# Mutating a nanobody against a NIPSNAP domain-containing protein

A tryptophan sits on a helix of the target, a NIPSNAP domain-containing protein from Bacteroidota. The site around it spans helices, strands and loops, and the binder is a 121-residue nanobody. Every structure and binding verdict here is computed, and none is measured.

Target sequence: MAFHNKETSIESPIHQLRIYQVPKENRMVFHERFRDHAHRIMKKYGFNIVSIWESNFNNKVEFVYLLEWKDKKTMENAWKNFMADQEWKDIKKESSKIHGTFVENIEDRTLMLTDYSPQKKLLKE

Starting nanobody: QVQLVESGGGLVQAGGSLRLSCAASGFTFPIESEYWYRQAPGKEREWVAAIWVDDGDTRYADSVKGRFTISRDNAKNTVYLQMNSLKPEDTAVYYCNVLAQISSYTYRAYWGQGTQVTVSA

The two are predicted to dock like this:
């Protein structure tokens, strides 16, 4: 007797919420580095950014972005490759030599859409 | 669990020298880079010197180049700032800052409580 659903739904994507606490003195240059460098290099490794926000929480500048991934394995491989990218490593080092610390803290949360979410996929195909 | 303790501050006359130390303990994560910052009364905190743990590369703010040297003793997990030819404008609270990689894609900065350096004319 088989209880397996013969029609398994397409696996829902996973989402990754990134919340950076950014030193106030480096707010502008952080955005410049992300906009002009990080975003482009992330795309090279298959990052899919849903949206990018700034907020002010507890008198701290926060840089927030949401990623969409096919699955966790894809996410982990992409991050491994991005973090190993020599151009990105050089850019981080050179900018920090000029401006000091860019990041006070990063919160990272893996999210799954619920079945009652209004949308089942946040990025268009 | 993580602690950064600065020491070596004090009062010194212009032209003198001081050596600051920052002892790091309780780190179970790789340290990527370490920094010295300073903040004078009524002014914004400013970066002074940086060192990268992987290759020992260093960088300095223009205002201290040639006078200050950052170095690291990996065995003691301690970073130093040798300050020579001190000027009254070097007067500030000096802070140690450590950037650690706490996961494969997450960083956290840690700060000491600071040590006062006062340079009299």
């Amino acid at each position: 007797m088989a209880f397996h659903n013969k029609e398994t739904s397409i696996e829902s994507p996973i989402h990754q919420l990134r919340i950076y606490q950014v030193p106030k003195e480096n707010r502008m240059v952080f955005h410049e580095r992300f906009r002009d460098h990080a975003h482009r290099i992330m795309k090279k490794y298959g990052f899919n950014i849903v949206s990018i926000w700034e907020s002010n929480f507890n008198n701290k500048v926060e840089f927030v972005y949401l990623l969409e991934w096919k699955d966790k394995k894809t996410m982990e491989n992409a991050w491994k490759n991005f973090m190993a990218d020599q151009e990105w490593k050089d850019i981080k080092k050179e900018s920090s030599k000029i401006h000091g610390t860019f990041v006070e803290n990063i919160e990272d949360r893996t999210l799954m859409l619920t079945d009652y979410s209004p949308q089942k996929k946040l990025l268009k195909e | 669990q993580v602690q950064l303790v600065e020491s070596g501050g004090g009062l010194v006359q212009a032209g003198g020298s001081l050596r600051l130390s920052c002892a790091a303990s309780g780190f179970t994560f790789p340290i990527e880079s370490e920094y010295w910052y300073r903040q004078a009364p009524g002014k914004e905190r400013e970066w002074v010197a940086a060192i990268w743990v992987d290759d020992g590369d260093t960088r300095y703010a223009d205002s201290v180049k040639g006078r200050f040297t950052i170095s690291r003793d990996n065995a003691k997990n301690t970073v130093y700032l040798q300050m020579n030819s001190l000027k009254p404008e070097d007067t500030a609270v000096y802070y140690c800052n450590v950037l650690a990689q706490i996961s494969s894609y997450t960083y956290r900065a840690y700060w000491g409580q600071g040590t006062q350096v006062t340079v009299s004319a």

Numbering runs sequentially along each chain, without an antibody scheme. Each candidate carries one nanobody mutation and is compared with the parent, the best design so far.

## p.Asp55Gln

Asp55, in CDR2, forms a salt bridge with target Lys93. What happens with neutral glutamine?

Predicted binding is far weaker, and the parent stays. The complex cannot be modelled with confidence, so the new contacts are unknown. Losing the charge that pairs with the lysine is a plausible cause.

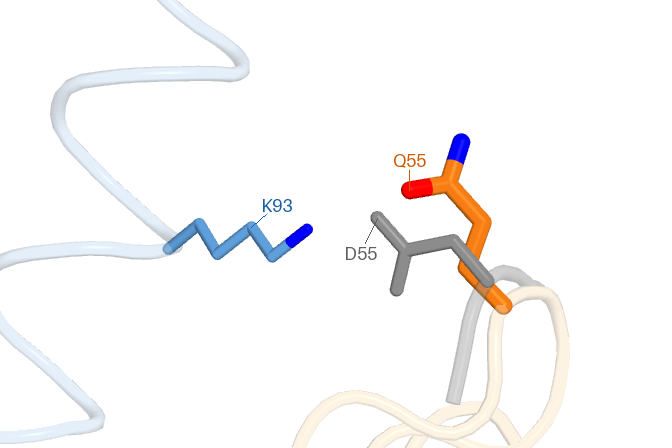
The p.Asp55Gln site, with the old side chain in gray, the new one in orange and target Lys93 in blue. Each close-up shows one of several predicted models, with close polar atoms joined by dashes; the text counts only contacts that most of the models share.

## p.Tyr105Gln

Tyr105, in CDR3, lies against target Trp79 and Asp108, and its backbone hydrogen-bonds to target Arg18. How does glutamine compare?

The candidate scores about level with the parent and is set aside. Gln105 keeps the Arg18 and Trp79 contacts and gains a hydrogen bond to target Gln16. This may offset its lost contact with Asp108 and binder Tyr107's with target Met83.

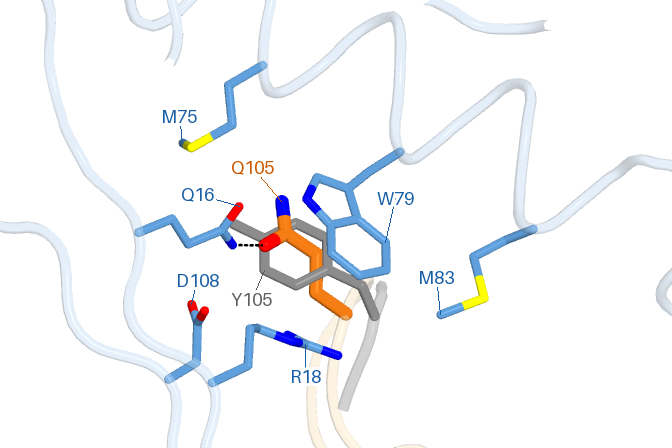
The p.Tyr105Gln site with target Gln16, Arg18, Trp79 and Asp108.

## p.Tyr105Arg

What if the same tyrosine, resting on target Trp79 and Asp108, becomes arginine?

This candidate is expected to be a far stronger binder and becomes the parent. Arg105 retains the backbone bond and Trp79 packing while forming salt bridges with target Glu76 and Asp108. Binder Trp47 also gains a hydrogen bond to the backbone of target Ile98. Pairing with the acids probably outweighs repulsion from nearby target Arg18.

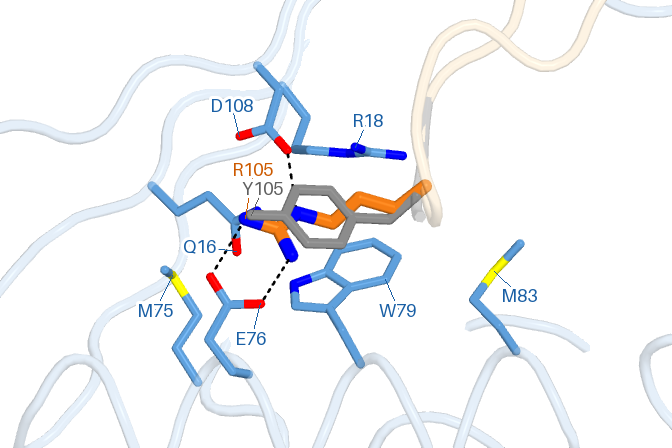
The p.Tyr105Arg site with target Arg18, Glu76, Trp79 and Asp108.

## p.Tyr107Ile

Tyr107, in CDR3, touches target Met83 and Ile106 and shares a backbone hydrogen bond with the latter. Can isoleucine do the same job?

The candidate scores far below the parent and is dropped. The Ile106 contacts survive, but the shorter side chain apparently cannot reach Met83. Binder Tyr35, Trp47 and Trp111 also lose contacts, suggesting a wider disturbance.

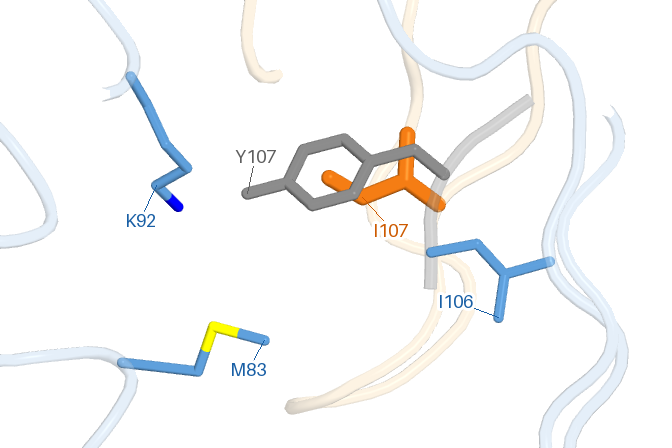
The p.Tyr107Ile site with target Met83, Lys92 and Ile106.

## p.Thr106Ile

Binder Thr106, in CDR3, rests on target Ile106 and Asp108. What does a more hydrophobic side chain do here?

Predicted binding is weaker, so threonine stays. The isoleucine touches the same residues, leaving the result unexplained by contacts, although a nonpolar group may sit poorly beside the aspartate.

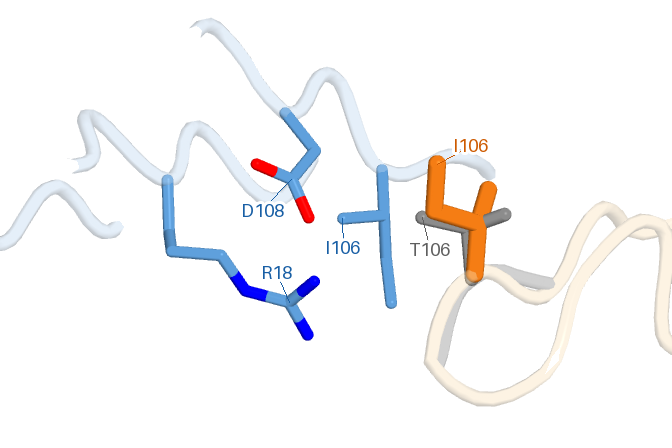
The p.Thr106Ile site with target Arg18, Ile106 and Asp108.

## p.Arg105Trp

Binder Arg105 lies on target Trp79 and pairs with target Glu76 and Asp108. How does a large aromatic ring fare instead?

The candidate is expected to be a weaker binder and is discarded. Trp105 keeps the backbone bond and packs against target Glu76, Trp79 and Met83, which seemingly cannot make up for the missing salt bridges.

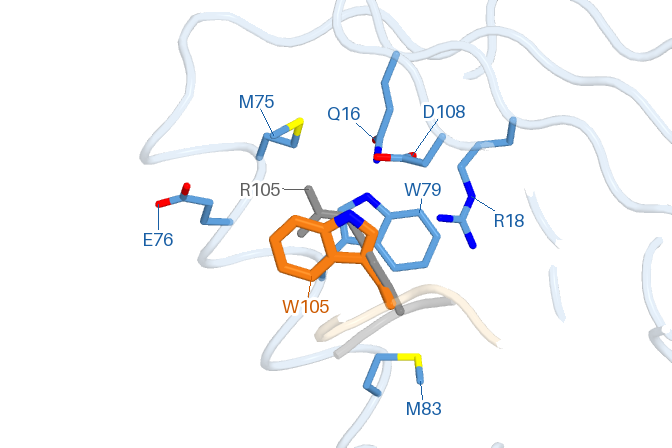
The p.Arg105Trp site with target Glu76, Trp79, Met83 and Asp108.

## p.Asp57Tyr

In this parent, CDR2's Asp57 touches target Lys93 and forms salt bridges with it and target Lys97. What follows if it becomes tyrosine?

Predicted binding is far weaker, and the parent stands. Tyr57 only packs against Lys97. Binder Trp47 loses its contact with that lysine, while binder Tyr35 gains one with target Thr101. The lysines probably favor a negative partner here.

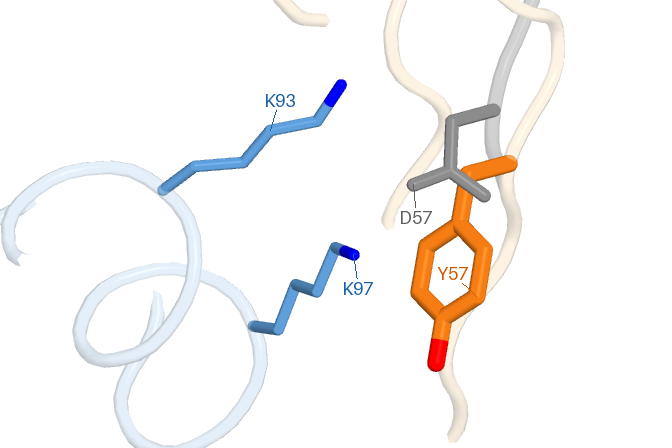
The p.Asp57Tyr site with target Lys93 and Lys97.

## p.Leu99Val

Leu99, in CDR3, just grazes target Val103. Does shortening it matter?

The candidate scores about the same as the parent, so leucine stays. Val99 brushes target Thr101 instead, and neither side chain seems to contribute much.

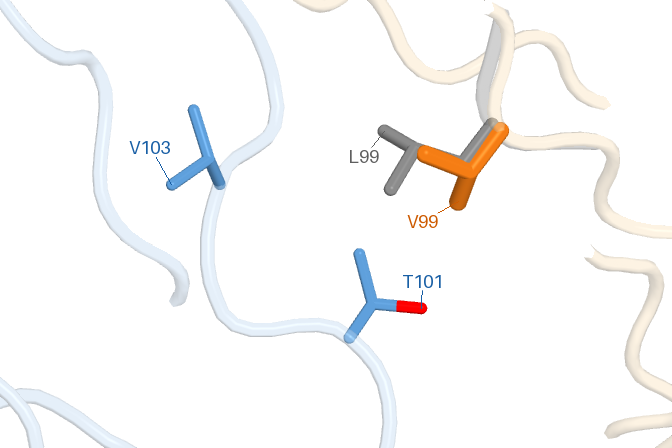
The p.Leu99Val site with target Thr101 and Val103.

## p.Tyr107Val

Binder Tyr107 spans target Met83 and Ile106. How does the much smaller valine perform?

It scores below the parent and is not kept. Val107 holds the backbone bond and touches target Val103 and Ile106, but, like isoleucine, it misses Met83, the likely cost. Why it suffers less than isoleucine is unclear.

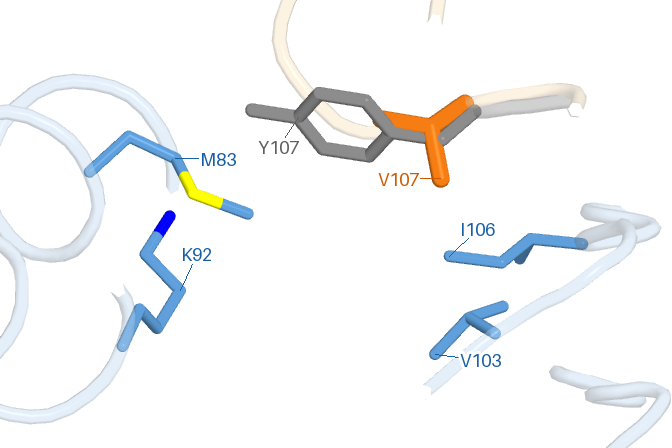
The p.Tyr107Val site with target Met83, Val103 and Ile106.

## p.Tyr107Trp

What if that tyrosine, touching target Met83 and Ile106, gives way to tryptophan?

Predicted binding is stronger, and this candidate becomes the parent. Trp107 lies against Met83 and keeps the backbone bond to Ile106, though it no longer packs on that residue. Both aromatic side chains reach the methionine, and the broader ring may cover it better.

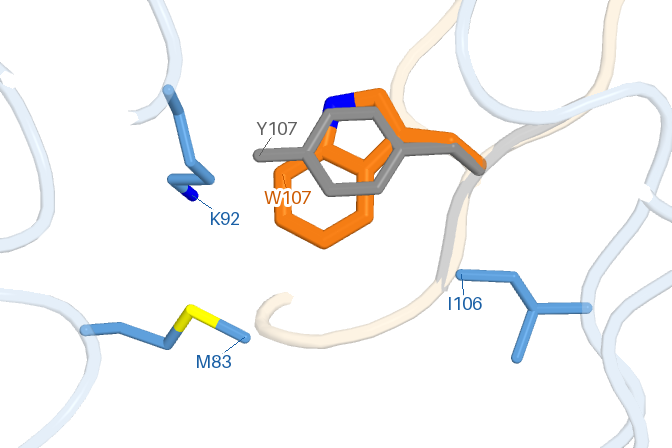
The p.Tyr107Trp site with target Met83, Lys92 and Ile106.

## p.Asp57Asn

Binder Asp57 now forms its salt bridge with target Lys97. Can asparagine, similar in shape but uncharged, stand in?

The candidate is expected to be a weaker binder, so aspartate stays. Asn57 scarcely reaches Lys97. Binder Tyr35 loses its hydrogen bond to the backbone of target Ser96, while binder Trp107 picks up target Ile106. Together with the tyrosine result, this suggests that the charge matters.

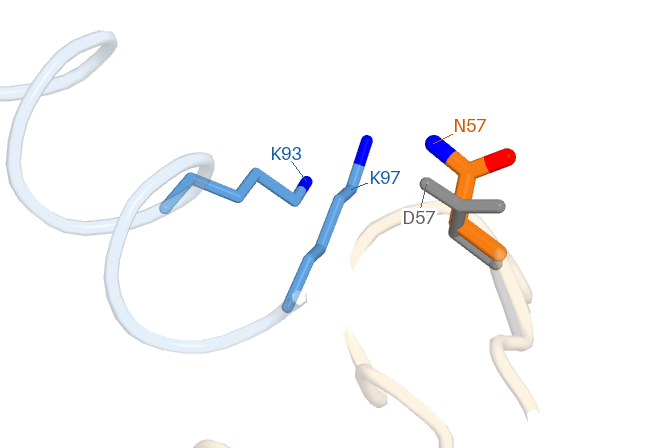
The p.Asp57Asn site with target Lys93 and Lys97.

## p.Trp52Asp

Trp52, in CDR2, lies across target Lys93, Ser96 and Lys97. What does an acid do in its place?

The candidate scores below the parent and is dropped. Asp52 only skims Lys93 and forms no salt bridge. Binder Asp57 gains packing on Lys97, but binder Tyr35 and Tyr37 lose hydrogen bonds to target Ser96 and Thr101, respectively. Aspartate is probably too short to replace the ring's surface.

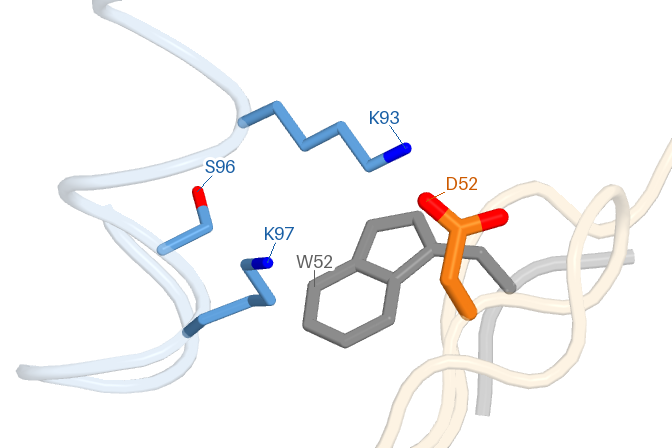
The p.Trp52Asp site with target Lys93, Ser96 and Lys97.

## p.Arg105His

Binder Arg105 bridges to target Glu76 and Asp108 beside Trp79. Is histidine a workable substitute?

Predicted binding is weaker, and arginine remains. His105 keeps the backbone bond, hydrogen-bonds to target Gln16 and Asp108, and touches target Trp79 and Met83. Shorter and mostly neutral, it makes no salt bridges, which likely explains the drop.

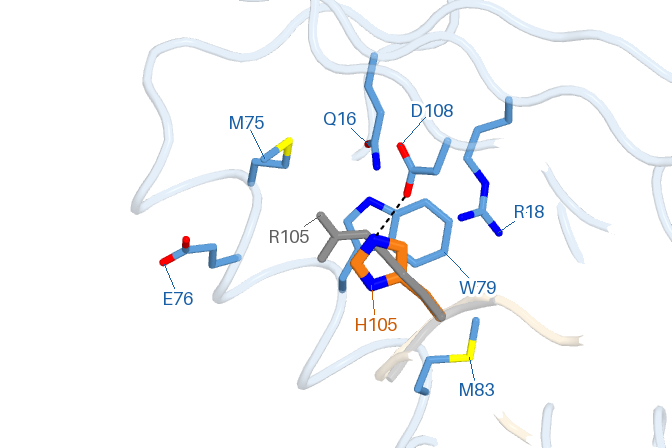
The p.Arg105His site with target Gln16, Trp79, Met83 and Asp108.

## p.Arg59Trp

Arg59, in CDR2, rests against target Lys97. What comes of putting tryptophan there?

This candidate scores above the parent and takes its place. Trp59 also rests on Lys97. Binder Asp57 gains packing on target Lys93 and binder Trp107 on target Ile106, while binder Trp52 loses target Ser96 and Lys97. A neutral ring plausibly suits the lysine's long chain while removing a clash of positive charges.

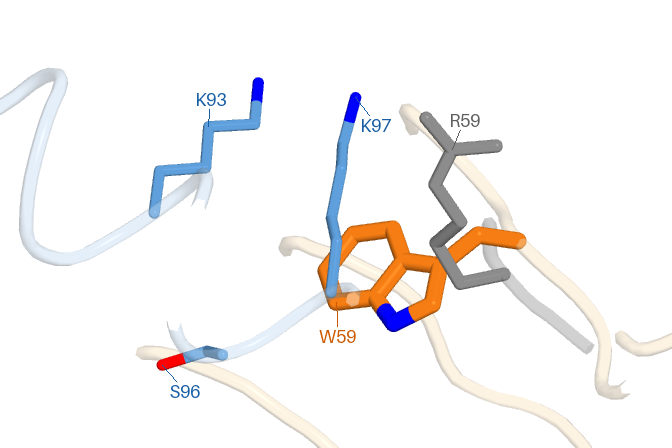
The p.Arg59Trp site with target Lys93, Ser96 and Lys97.

## p.Trp59His

With binder Trp59 lying on target Lys97, does ring size make a difference?

Predicted binding is essentially unchanged, so tryptophan is retained. His59 packs on Lys97 and hydrogen-bonds to its backbone, and binder Trp52 regains contact with that lysine. A mostly neutral ring of either size appears to serve.

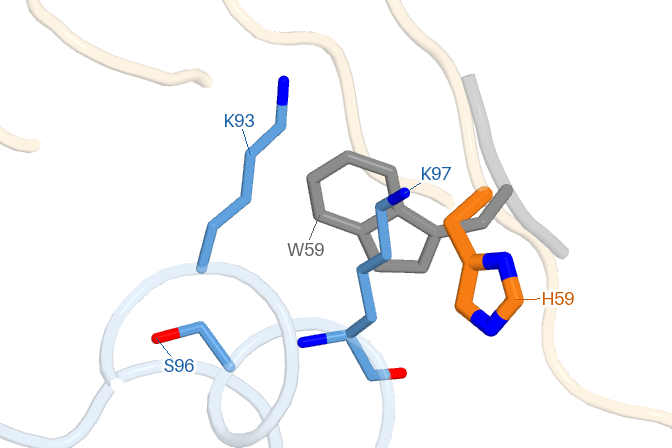
The p.Trp59His site with target Lys93, Ser96 and Lys97.

## p.Ser104Thr

Binder Ser104, in CDR3, makes only glancing contact with target Met83. What does an added methyl group change?

The candidate scores on a par with the parent, which stays. Thr104 is just as marginal to Met83, so the methyl presumably finds little to touch.

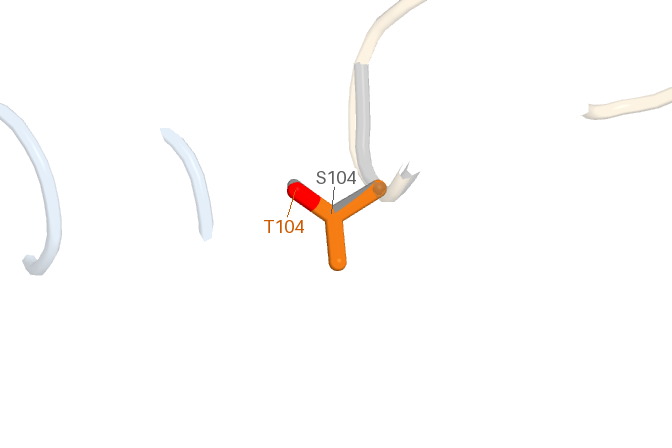
The p.Ser104Thr site, with no target residue close enough to be drawn.

## p.Arg105Tyr

Binder Arg105 still pairs with target Glu76 and Asp108. How does the original tyrosine fare now that positions 59 and 107 have changed?

The reversion is expected to be a weaker binder and is not adopted. Tyr105 keeps the backbone bond and packs on target Arg18, Trp79 and Asp108. The absent salt bridges are again the probable reason.

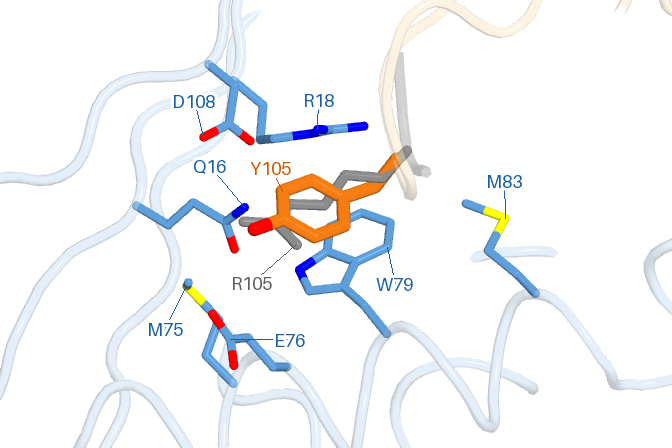
The p.Arg105Tyr site with target Arg18, Glu76, Trp79 and Asp108.

## p.Tyr35Trp

Tyr35, in CDR1, hydrogen-bonds to the backbone of target Ser96 and touches target Gly100. What is the effect of a larger ring?

Predicted binding is about the same, and tyrosine stays. Trp35 packs on target Ser96, Gly100 and Thr101 without the hydrogen bond. Binder Trp111 gains packing on target Glu104, while binder Asn97 loses its bond to Thr101 and binder Trp107 its packing on target Ile106. The gains and losses seem to cancel.

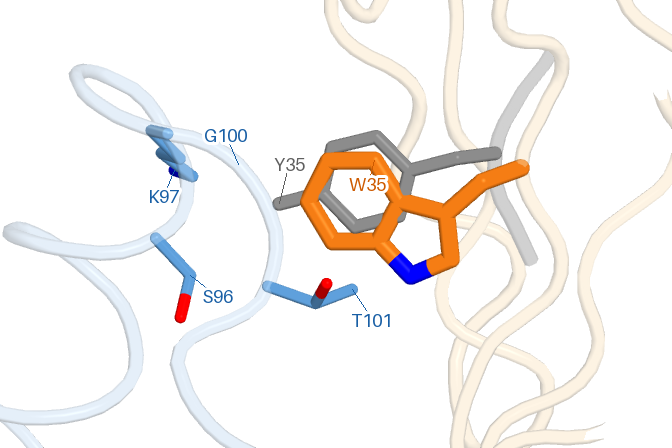
The p.Tyr35Trp site with target Ser96, Gly100 and Thr101.

## The final design and what this target wants

The best design carries p.Arg59Trp/p.Tyr105Arg/p.Tyr107Trp. It scores far above the starting nanobody, and its interface is modelled with confidence.

Final sequence: QVQLVESGGGLVQAGGSLRLSCAASGFTFPIESEYWYRQAPGKEREWVAAIWVDDGDTWYADSVKGRFTISRDNAKNTVYLQMNSLKPEDTAVYYCNVLAQISSRTWRAYWGQGTQVTVSA

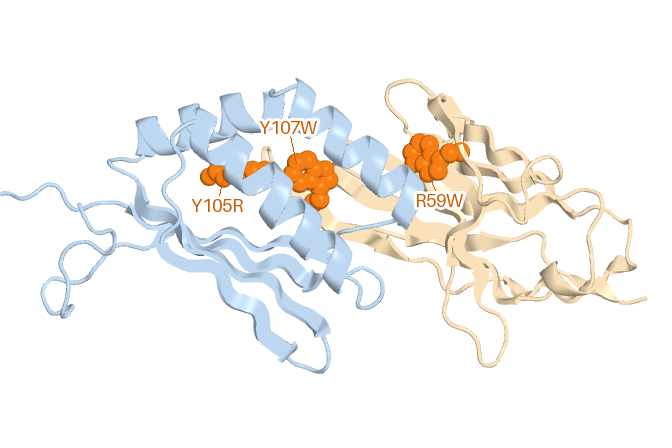
The whole final complex, with the target in pale blue, the binder in pale orange and side chains that differ from the start as orange spheres.

In CDR3, the predictions favor arginine at 105, lying on target Trp79 and pairing with target Glu76 and Asp108. Binder position 107 does best with a large aromatic reaching target Met83, and threonine is preferred to isoleucine at binder position 106. The backbones of binder residues 107 and 109 hydrogen-bond to the target strand at Ile106 and Glu104.

Facing target Lys93 and Lys97, the predictions favor aspartates at binder positions 55 and 57, tryptophan at 52, and tryptophan or histidine at 59. Binder framework residues Tyr37, Arg45, Trp47 and Trp111 also contact the target, but their importance is untested. Binder positions 35, 99 and 104 tolerate the similar residues tried, with no predicted gain.

The changes to avoid, on these predictions, are neutralizing binder Asp55 or Asp57, trading Trp52 for a short acid, removing the positive charge at 105, and placing a smaller branched side chain at 107.